Scientist: The target is a RusA family crossover junction endodeoxyribonuclease from Actinomycetes: MTDALFAAHARPLVITVLGRPAPQGSKHATLHKQSGRIVTMESSKRVKPWREAVKEATTDAIEAAGHQRLEGPVTVEIAFCFDPPKSAPKRRKIWPTTRTSGDLDKLQRAAFDALTDAGAFRDDSQVVHVTADKWHTDDPDSPLSIPGAVIALKEVAP

The starting design is an 83-residue minibinder: QSIFEIIFDSFADAAREQGYTFEEDALYDVLADYFDEEDLDEYDAAVDEFLDRYMGIPEHPAEFREVLERFRRNYQRARRAAQ

Modelled complex:
Amino acid sequence: MTDALFAAHARPLVITVLGRPAPQGSKHATLHKQSGRIVTMESSKRVKPWREAVKEATTDAIEAAGHQRLEGPVTVEIAFCFDPPKSAPKRRKIWPTTRTSGDLDKLQRAAFDALTDAGAFRDDSQVVHVTADKWHTDDPDSPLSIPGAVIALKEVAP
Amino acid sequence: QSIFEIIFDSFADAAREQGYTFEEDALYDVLADYFDEEDLDEYDAAVDEFLDRYMGIPEHPAEFREVLERFRRNYQRARRAAQ
């Protein structure tokens, strides 16, 4: 078997998503009182709209490129871009390390769920390599100057 | 202490004072899903919006309002002490 068999899948699919990235933590919290009273609070303010945005952008990119669902091993690269806080020091670079900017693994979880739902690949178990970064949008190395993410997917060449 | 940590502590303390128990990581994640900025003015407005949203939910028990009122007071006190 030659590398030519997989040449059509060597080019990355690049997806640009706009909006503040949100981490997929717990979907809800339940507060219990001994009386039997229950209050449920759900994660729906940021993470649901973000996942929908990733799914829509992924679907659009697939259709525009004529891209087929990846069936083999996949490499994923993601850059998550955040506006710096208004209180950020002007003279010194800072990184997006607040809890609300999200842990990289939880940002990845939200993105992978949306990629799967959009049909980019069958199952996120196909991902064998991932690189993920968090940037502030004012960093010259950030791929975006406004909040969002840039996601690159490609099949691993044999 | 970050402003989000003040929000979390203020809410968690209010809930515990009113006899609620919960998984801390789950509550933390849900609150972090709501509050995403460190700008002081943005967080104060976000707390007000959060309170308006959750005080208007008819499915919640009426005594949950006391948790929200205690959260507001705890947050305001902690914010002034941090400034």

Where do they meet?

Colleague: The binder covers target strands carrying Ala29, Leu31, Val39 and Met41, and reaches the target's Ser43 to Val47 stretch and Arg99. Every structure and outcome here reflects a model's prediction of the interface, not an experiment.

Scientist: The first trial is D29Q with D33W. Binder Asp29 hydrogen-bonds to target Ser26, and binder Asp33 to the target backbone from Ser44 to Val47. How does predicted binding compare?

Colleague: It is far worse, with no reliable placement of the binder. Tryptophan probably cannot replace a small carboxylate nestled against backbone amides, though either substitution could be responsible.

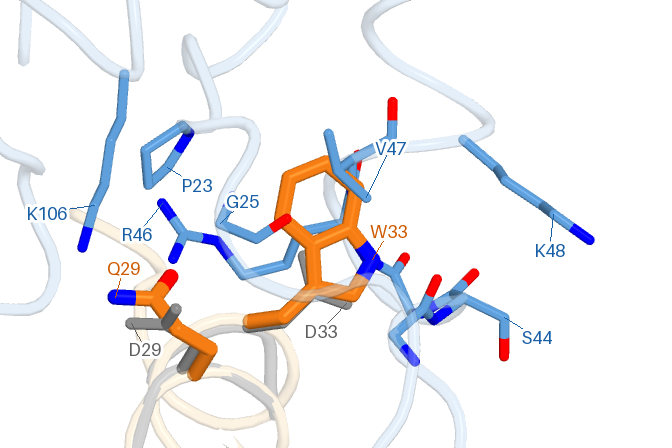
D33W and D29Q on the parent's pose near target Gly25 and Ser43 to Val47, with old side chains gray, new ones orange and target residues blue. Each close-up shows one of several predicted models, with close polar atoms joined by dashes; only those that persist from model to model count as bonds in the text.

Scientist: Say we make D29S and R53Y. Binder Asp29 holds target Ser26, while binder Arg53 grazes target Ser44 and Lys45. Predicted gain, loss, or no real change?

Colleague: A loss. The serine only brushes target Lys27, and the tyrosine target Glu42. Binder Asp33 also lets go of target Val47, so losing the Ser26 bonds may loosen the helix.

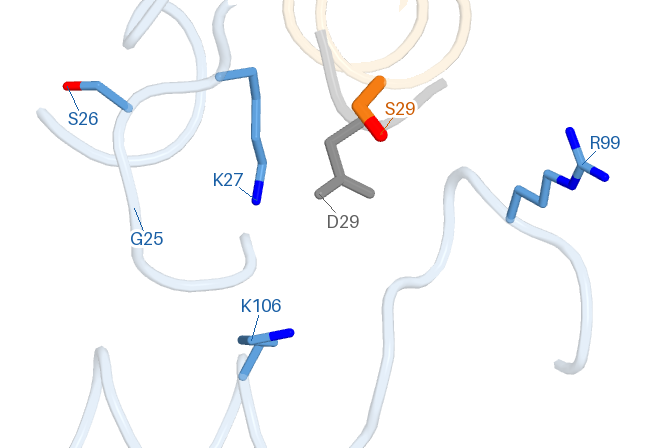
D29S with target Gly25, Ser26 and Lys27.

Scientist: Do T21F and P61A help or hurt? Binder Thr21 pairs backbones with target His32, and binder Pro61 rests against target Arg37 and Val39.

Colleague: They hurt predicted binding badly, leaving no dependable pose. Phenylalanine lacks threonine's hydrogen-bonding hydroxyl, and alanine lacks proline's rigidity; either might unsettle these loops.

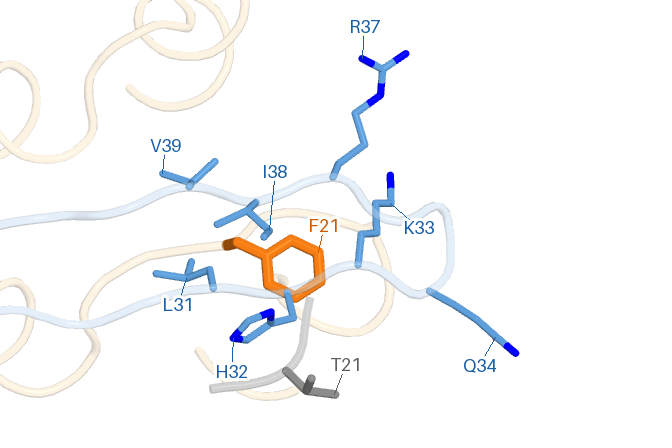
T21F on the parent's pose beside target Leu31, His32 and Lys33.

Scientist: Binder Gln18 makes a backbone hydrogen bond to target Lys33, and binder Tyr34 lies against target Lys45. Would I regret ordering Q18D with Y34V?

Colleague: Probably; predicted binding is much worse and the placement uncertain. Valine has less reach than tyrosine, and both new residues are poor helix formers, which may contribute.

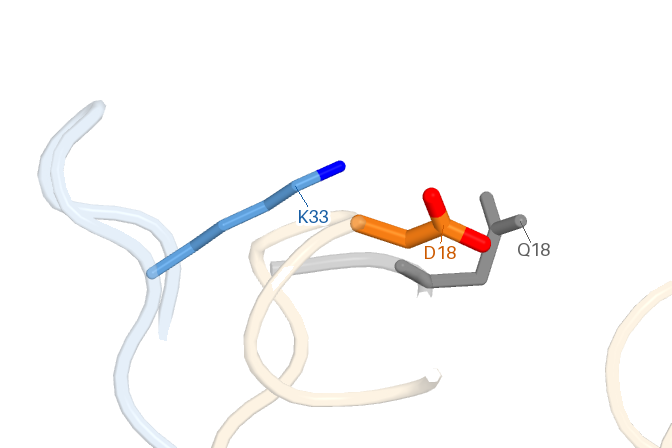
Q18D on the parent's pose beside target Lys33.

Scientist: Next are Y28E and F35L. Binder Tyr28 leans on target Arg99, and binder Phe35 skims target Arg46 and Thr100. How does this compare?

Colleague: It is predicted to bind better and becomes the parent sequence. Both new residues touch the same partners lightly, and binder Phe4 now meets target Arg99. Glutamate may suit these positive surroundings, but its contribution can't be separated from leucine's.

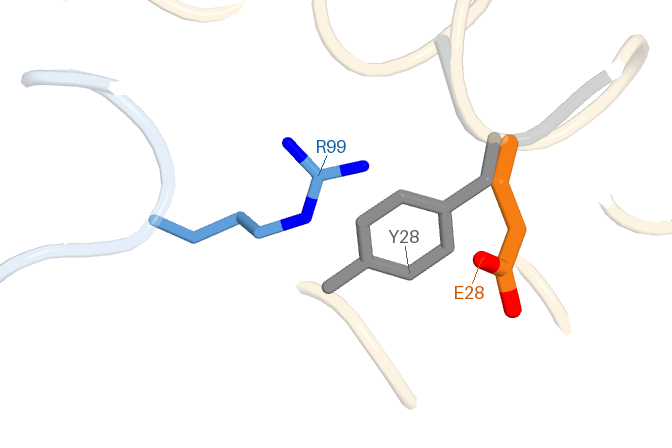
Y28E with target Arg99.

Scientist: Now take D29E with P61A. In this parent, binder Asp29 also forms a salt bridge with target Lys106, and binder Pro61 still meets target Arg37 and Val39. Gain or loss?

Colleague: A large predicted loss, without a settled pose. Glutamate keeps the charge but may overshoot target Ser26. P61A has already appeared in a losing pair, so the cause is ambiguous.

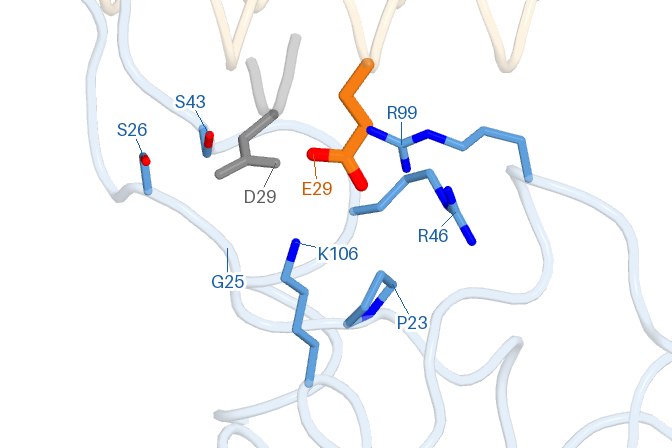
D29E on the parent's pose near target Gly25, Ser26 and Lys106.

Scientist: Suppose that same D29E comes with D36N, where binder Asp36 makes a backbone hydrogen bond to target Arg20. Help or hurt?

Colleague: It hurts severely in the prediction, and the docking is again unreliable. That adds suspicion to the longer side chain at binder position 29, although asparagine also removes a charge near target arginines.

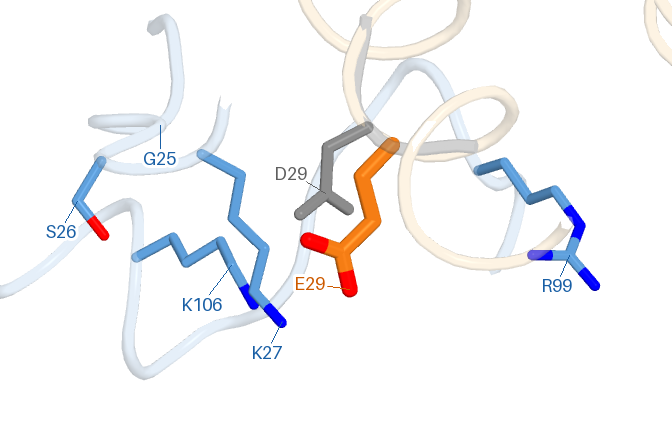
D29E with target Gly25, Ser26, Arg99 and Lys106.

Scientist: Binder Phe11 covers target Leu31 and Met41, and binder Ala26 sits against target Ala29. Are F11R and A26L an order I'd regret?

Colleague: Likely so: modelled binding drops steeply, and no trustworthy pose emerges. Arginine brings charge to a nonpolar patch, and leucine may crowd a close approach.

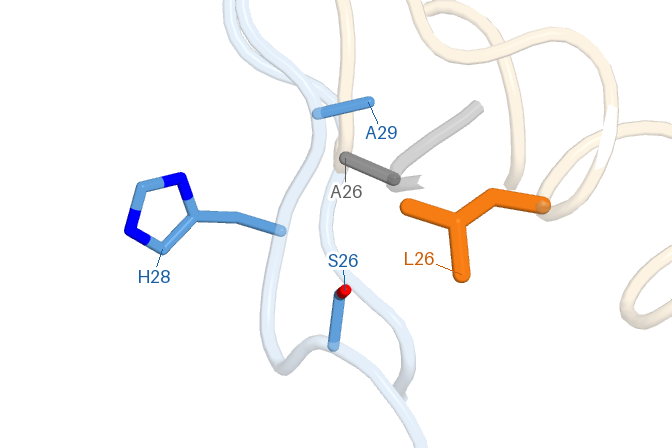
A26L on the parent's pose near target Ser26, His28 and Ala29.

Scientist: How do F11W and A15L compare with the parent sequence? Binder Phe11 spans target Leu31 and Met41, while binder Ala15 hardly reaches that leucine.

Colleague: They are predicted to bind far worse. The tryptophan keeps only target Met41, and the new leucine takes over target Leu31. Binder His60 loses target Val39, and binder Glu38 loses target Thr98 and Thr100, suggesting the added bulk shifts the binder.

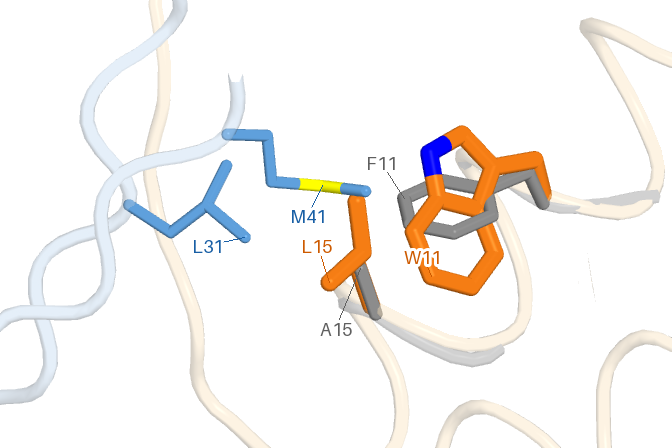
F11W and A15L by target Leu31 and Met41, with the old binder laid onto the new pose.

Scientist: Say we introduce T21Q and A32V. Binder Thr21 and Ala32 hydrogen-bond through their backbones to target His32 and Arg46, respectively. Gain or loss?

Colleague: A heavy predicted loss, with the binder's position unresolved. Backbone bonds could survive these swaps, so the contacts don't explain it; valine's branching may disturb the helix.

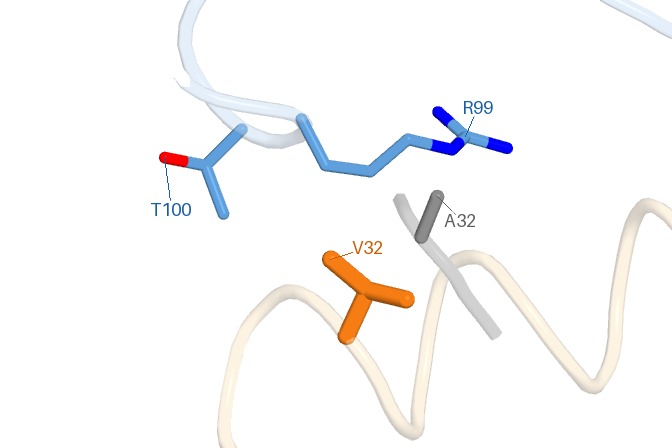
A32V on the parent's pose near target Arg99 and Thr100.

Scientist: Binder Glu38 hydrogen-bonds to target Thr98, Thr100 and the Arg99 backbone, and binder Tyr43 just brushes target Thr100. Do E38D and Y43V help or hurt?

Colleague: They hurt greatly in the model, which finds no convincing arrangement. Aspartate may fall short of those partners, or valine may leave a gap within the binder.

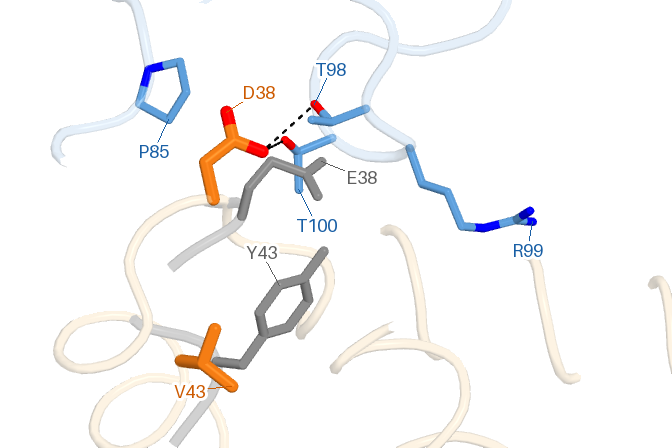
E38D and Y43V with target Pro85, Thr98, Arg99 and Thr100.

Scientist: Would I regret Y20F and Y54F? Binder Tyr20 contacts target Leu31, His32, Lys33 and Val39. Binder Tyr54 touches target Met41 and hydrogen-bonds to the target's Glu42 backbone.

Colleague: No, predicted binding improves, and this becomes the parent sequence. Binder Phe20 keeps those partners except Val39, and binder Phe54 keeps Met41. Binder Tyr34 takes over the bond to target Glu42, and binder Glu37 gains a salt bridge with target Arg46. The rings apparently suffice without their hydroxyls, though neither substitution is tested alone.

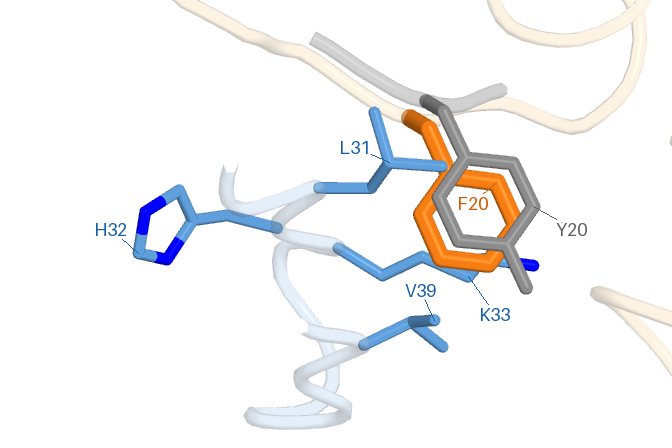
Y20F with target Leu31, His32, Lys33 and Val39.

Scientist: Binder Tyr34 now hydrogen-bonds to target Glu42, Ser44 and Lys45, and binder Asp39 to the target's Lys86 backbone. Where do Y34R and D39P leave predicted binding?

Colleague: Far below the parent's. The arginine contacts target Ser43 and retains Lys45 but loses the Glu42 and Ser44 bonds, while the proline has no lasting target contact. Giving up those polar attachments plausibly explains it.

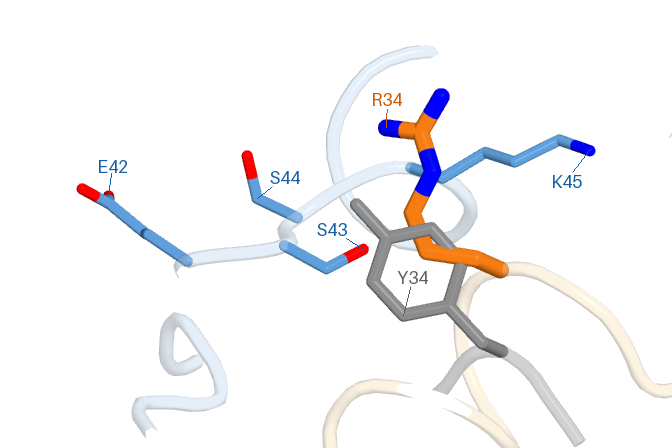
Y34R with target Glu42, Ser43, Ser44 and Lys45.

Scientist: Consider F22Y and A26I, where binder Phe22 touches target Leu31 and binder Ala26 touches target Ala29. Gain or loss?

Colleague: A large computed loss. Both contacts persist and the isoleucine adds target Ser26, but binder Phe11 and Phe64 lose target Leu31. As with leucine earlier, bulk at binder position 26 may pry the surfaces apart.

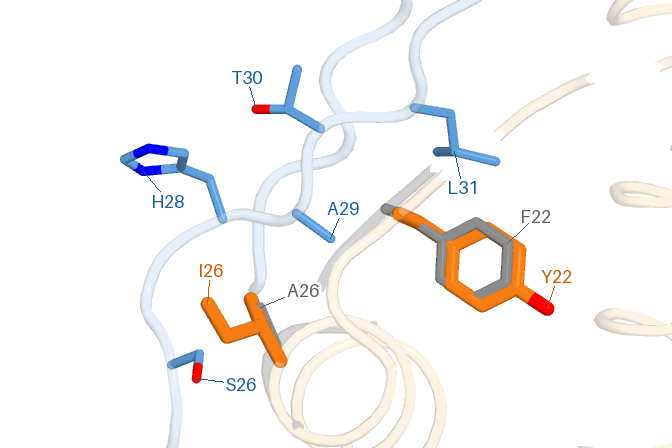
A26I and F22Y with target Ser26, Ala29 and Leu31.

Scientist: Do Y34F and L35F help or hurt? Binder Tyr34 bonds to target Glu42, Ser44 and Lys45, while binder Leu35 has no persistent target contact.

Colleague: They hurt predicted binding considerably. Binder Phe34 merely rests on target Lys45, and binder Phe35 grazes target Thr100. Binder Asp29 also loses its bond to the target's Ser26 backbone. This tyrosine's hydroxyl seems useful, though restoring Phe35 may cost something too.

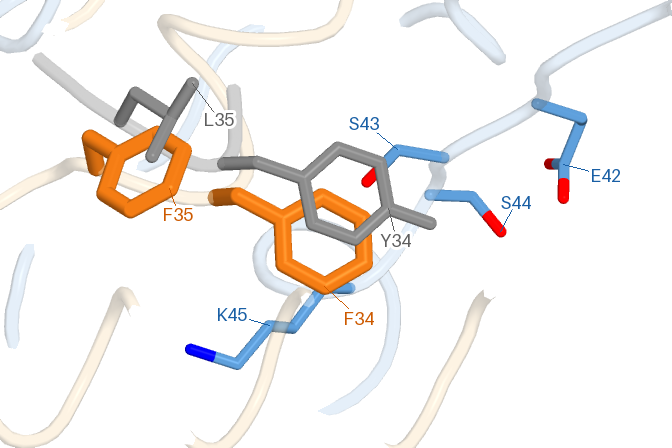
Y34F and L35F with target Glu42, Ser44 and Lys45.

Scientist: Binder Phe11 covers target Leu31 and Met41. Binder Asp36 now forms a salt bridge with target Arg99 and a backbone bond with target Arg46. Would I regret F11M with D36Y?

Colleague: Probably; expected binding falls sharply, with no well-defined complex. Tyrosine cannot make that salt bridge, and flexible methionine may fill the patch less well than phenylalanine.

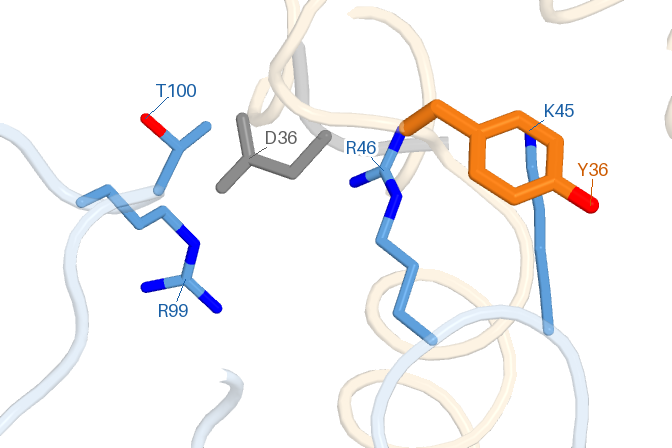
D36Y on the parent's pose near target Arg46, Arg99 and Thr100.

Scientist: Binder Glu37 and Asp41 form salt bridges with target Arg46 and Lys86, respectively. How do E37A and D41A compare?

Colleague: Predicted binding is much worse, and the model cannot place the binder with assurance. Alanine supports neither bridge, suggesting that negative charge matters along this edge.

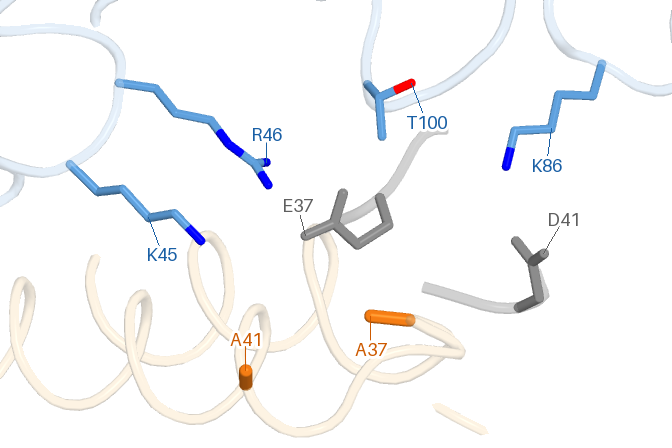
E37A and D41A on the parent's pose near target Arg46 and Lys86.

Scientist: Say we pair F11W with E38K. Binder Phe11 meets target Leu31 and Met41, and binder Glu38 now touches target Pro85 and forms a salt bridge with target Arg20. Gain or loss?

Colleague: A large predicted loss, with no credible pose. Lysine would be expected to repel target Arg20, but the tryptophan also featured in an earlier loss.

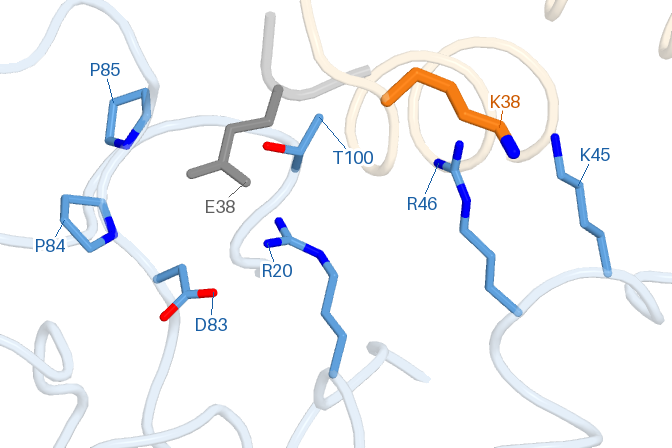
E38K on the parent's pose near target Arg20, Arg46 and Pro85.

Scientist: Which design comes out best overall?

Colleague: The one carrying Y28E, F35L, Y20F and Y54F: QSIFEIIFDSFADAAREQGFTFEEDALEDVLADYLDEEDLDEYDAAVDEFLDRFMGIPEHPAEFREVLERFRRNYQRARRAAQ

It is predicted to bind far better than the starting design, with a confidently modelled interface in which binder Glu28 forms a salt bridge with target Arg99.

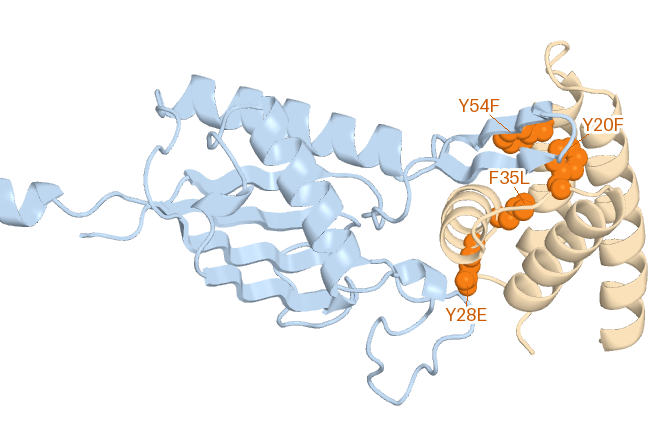
The final complex, target pale blue and binder pale orange, with side chains that differ from the start as orange spheres.

Scientist: So what does this target want from a binder?

Colleague: The predictions favor a nonpolar face over the target's strands, with binder phenylalanines at 11, 20, 22, 54 and 64 covering target Leu31, Val39 and Met41. Small binder Ala26 suits target Ala29, while binder Thr21 pairs with target His32 and binder Pro61 rests on target Val39.

Beside that face, they favor precise hydrogen bonding: binder Asp29 to target Ser26, binder Asp33 to the target backbone from Ser44 to Val47, and binder Tyr34 to target Glu42 and Ser44. Acidic binder residues at 28, 36 to 39, 41 and 42 complement target Arg20, Arg46, Lys86 and Arg99.

They disfavor extra bulk at binder positions 11 and 26, replacing Asp29 or Tyr34, and removing or reversing charge along the acidic stretch. Since every trial pairs substitutions, each preference at a single position remains an inference.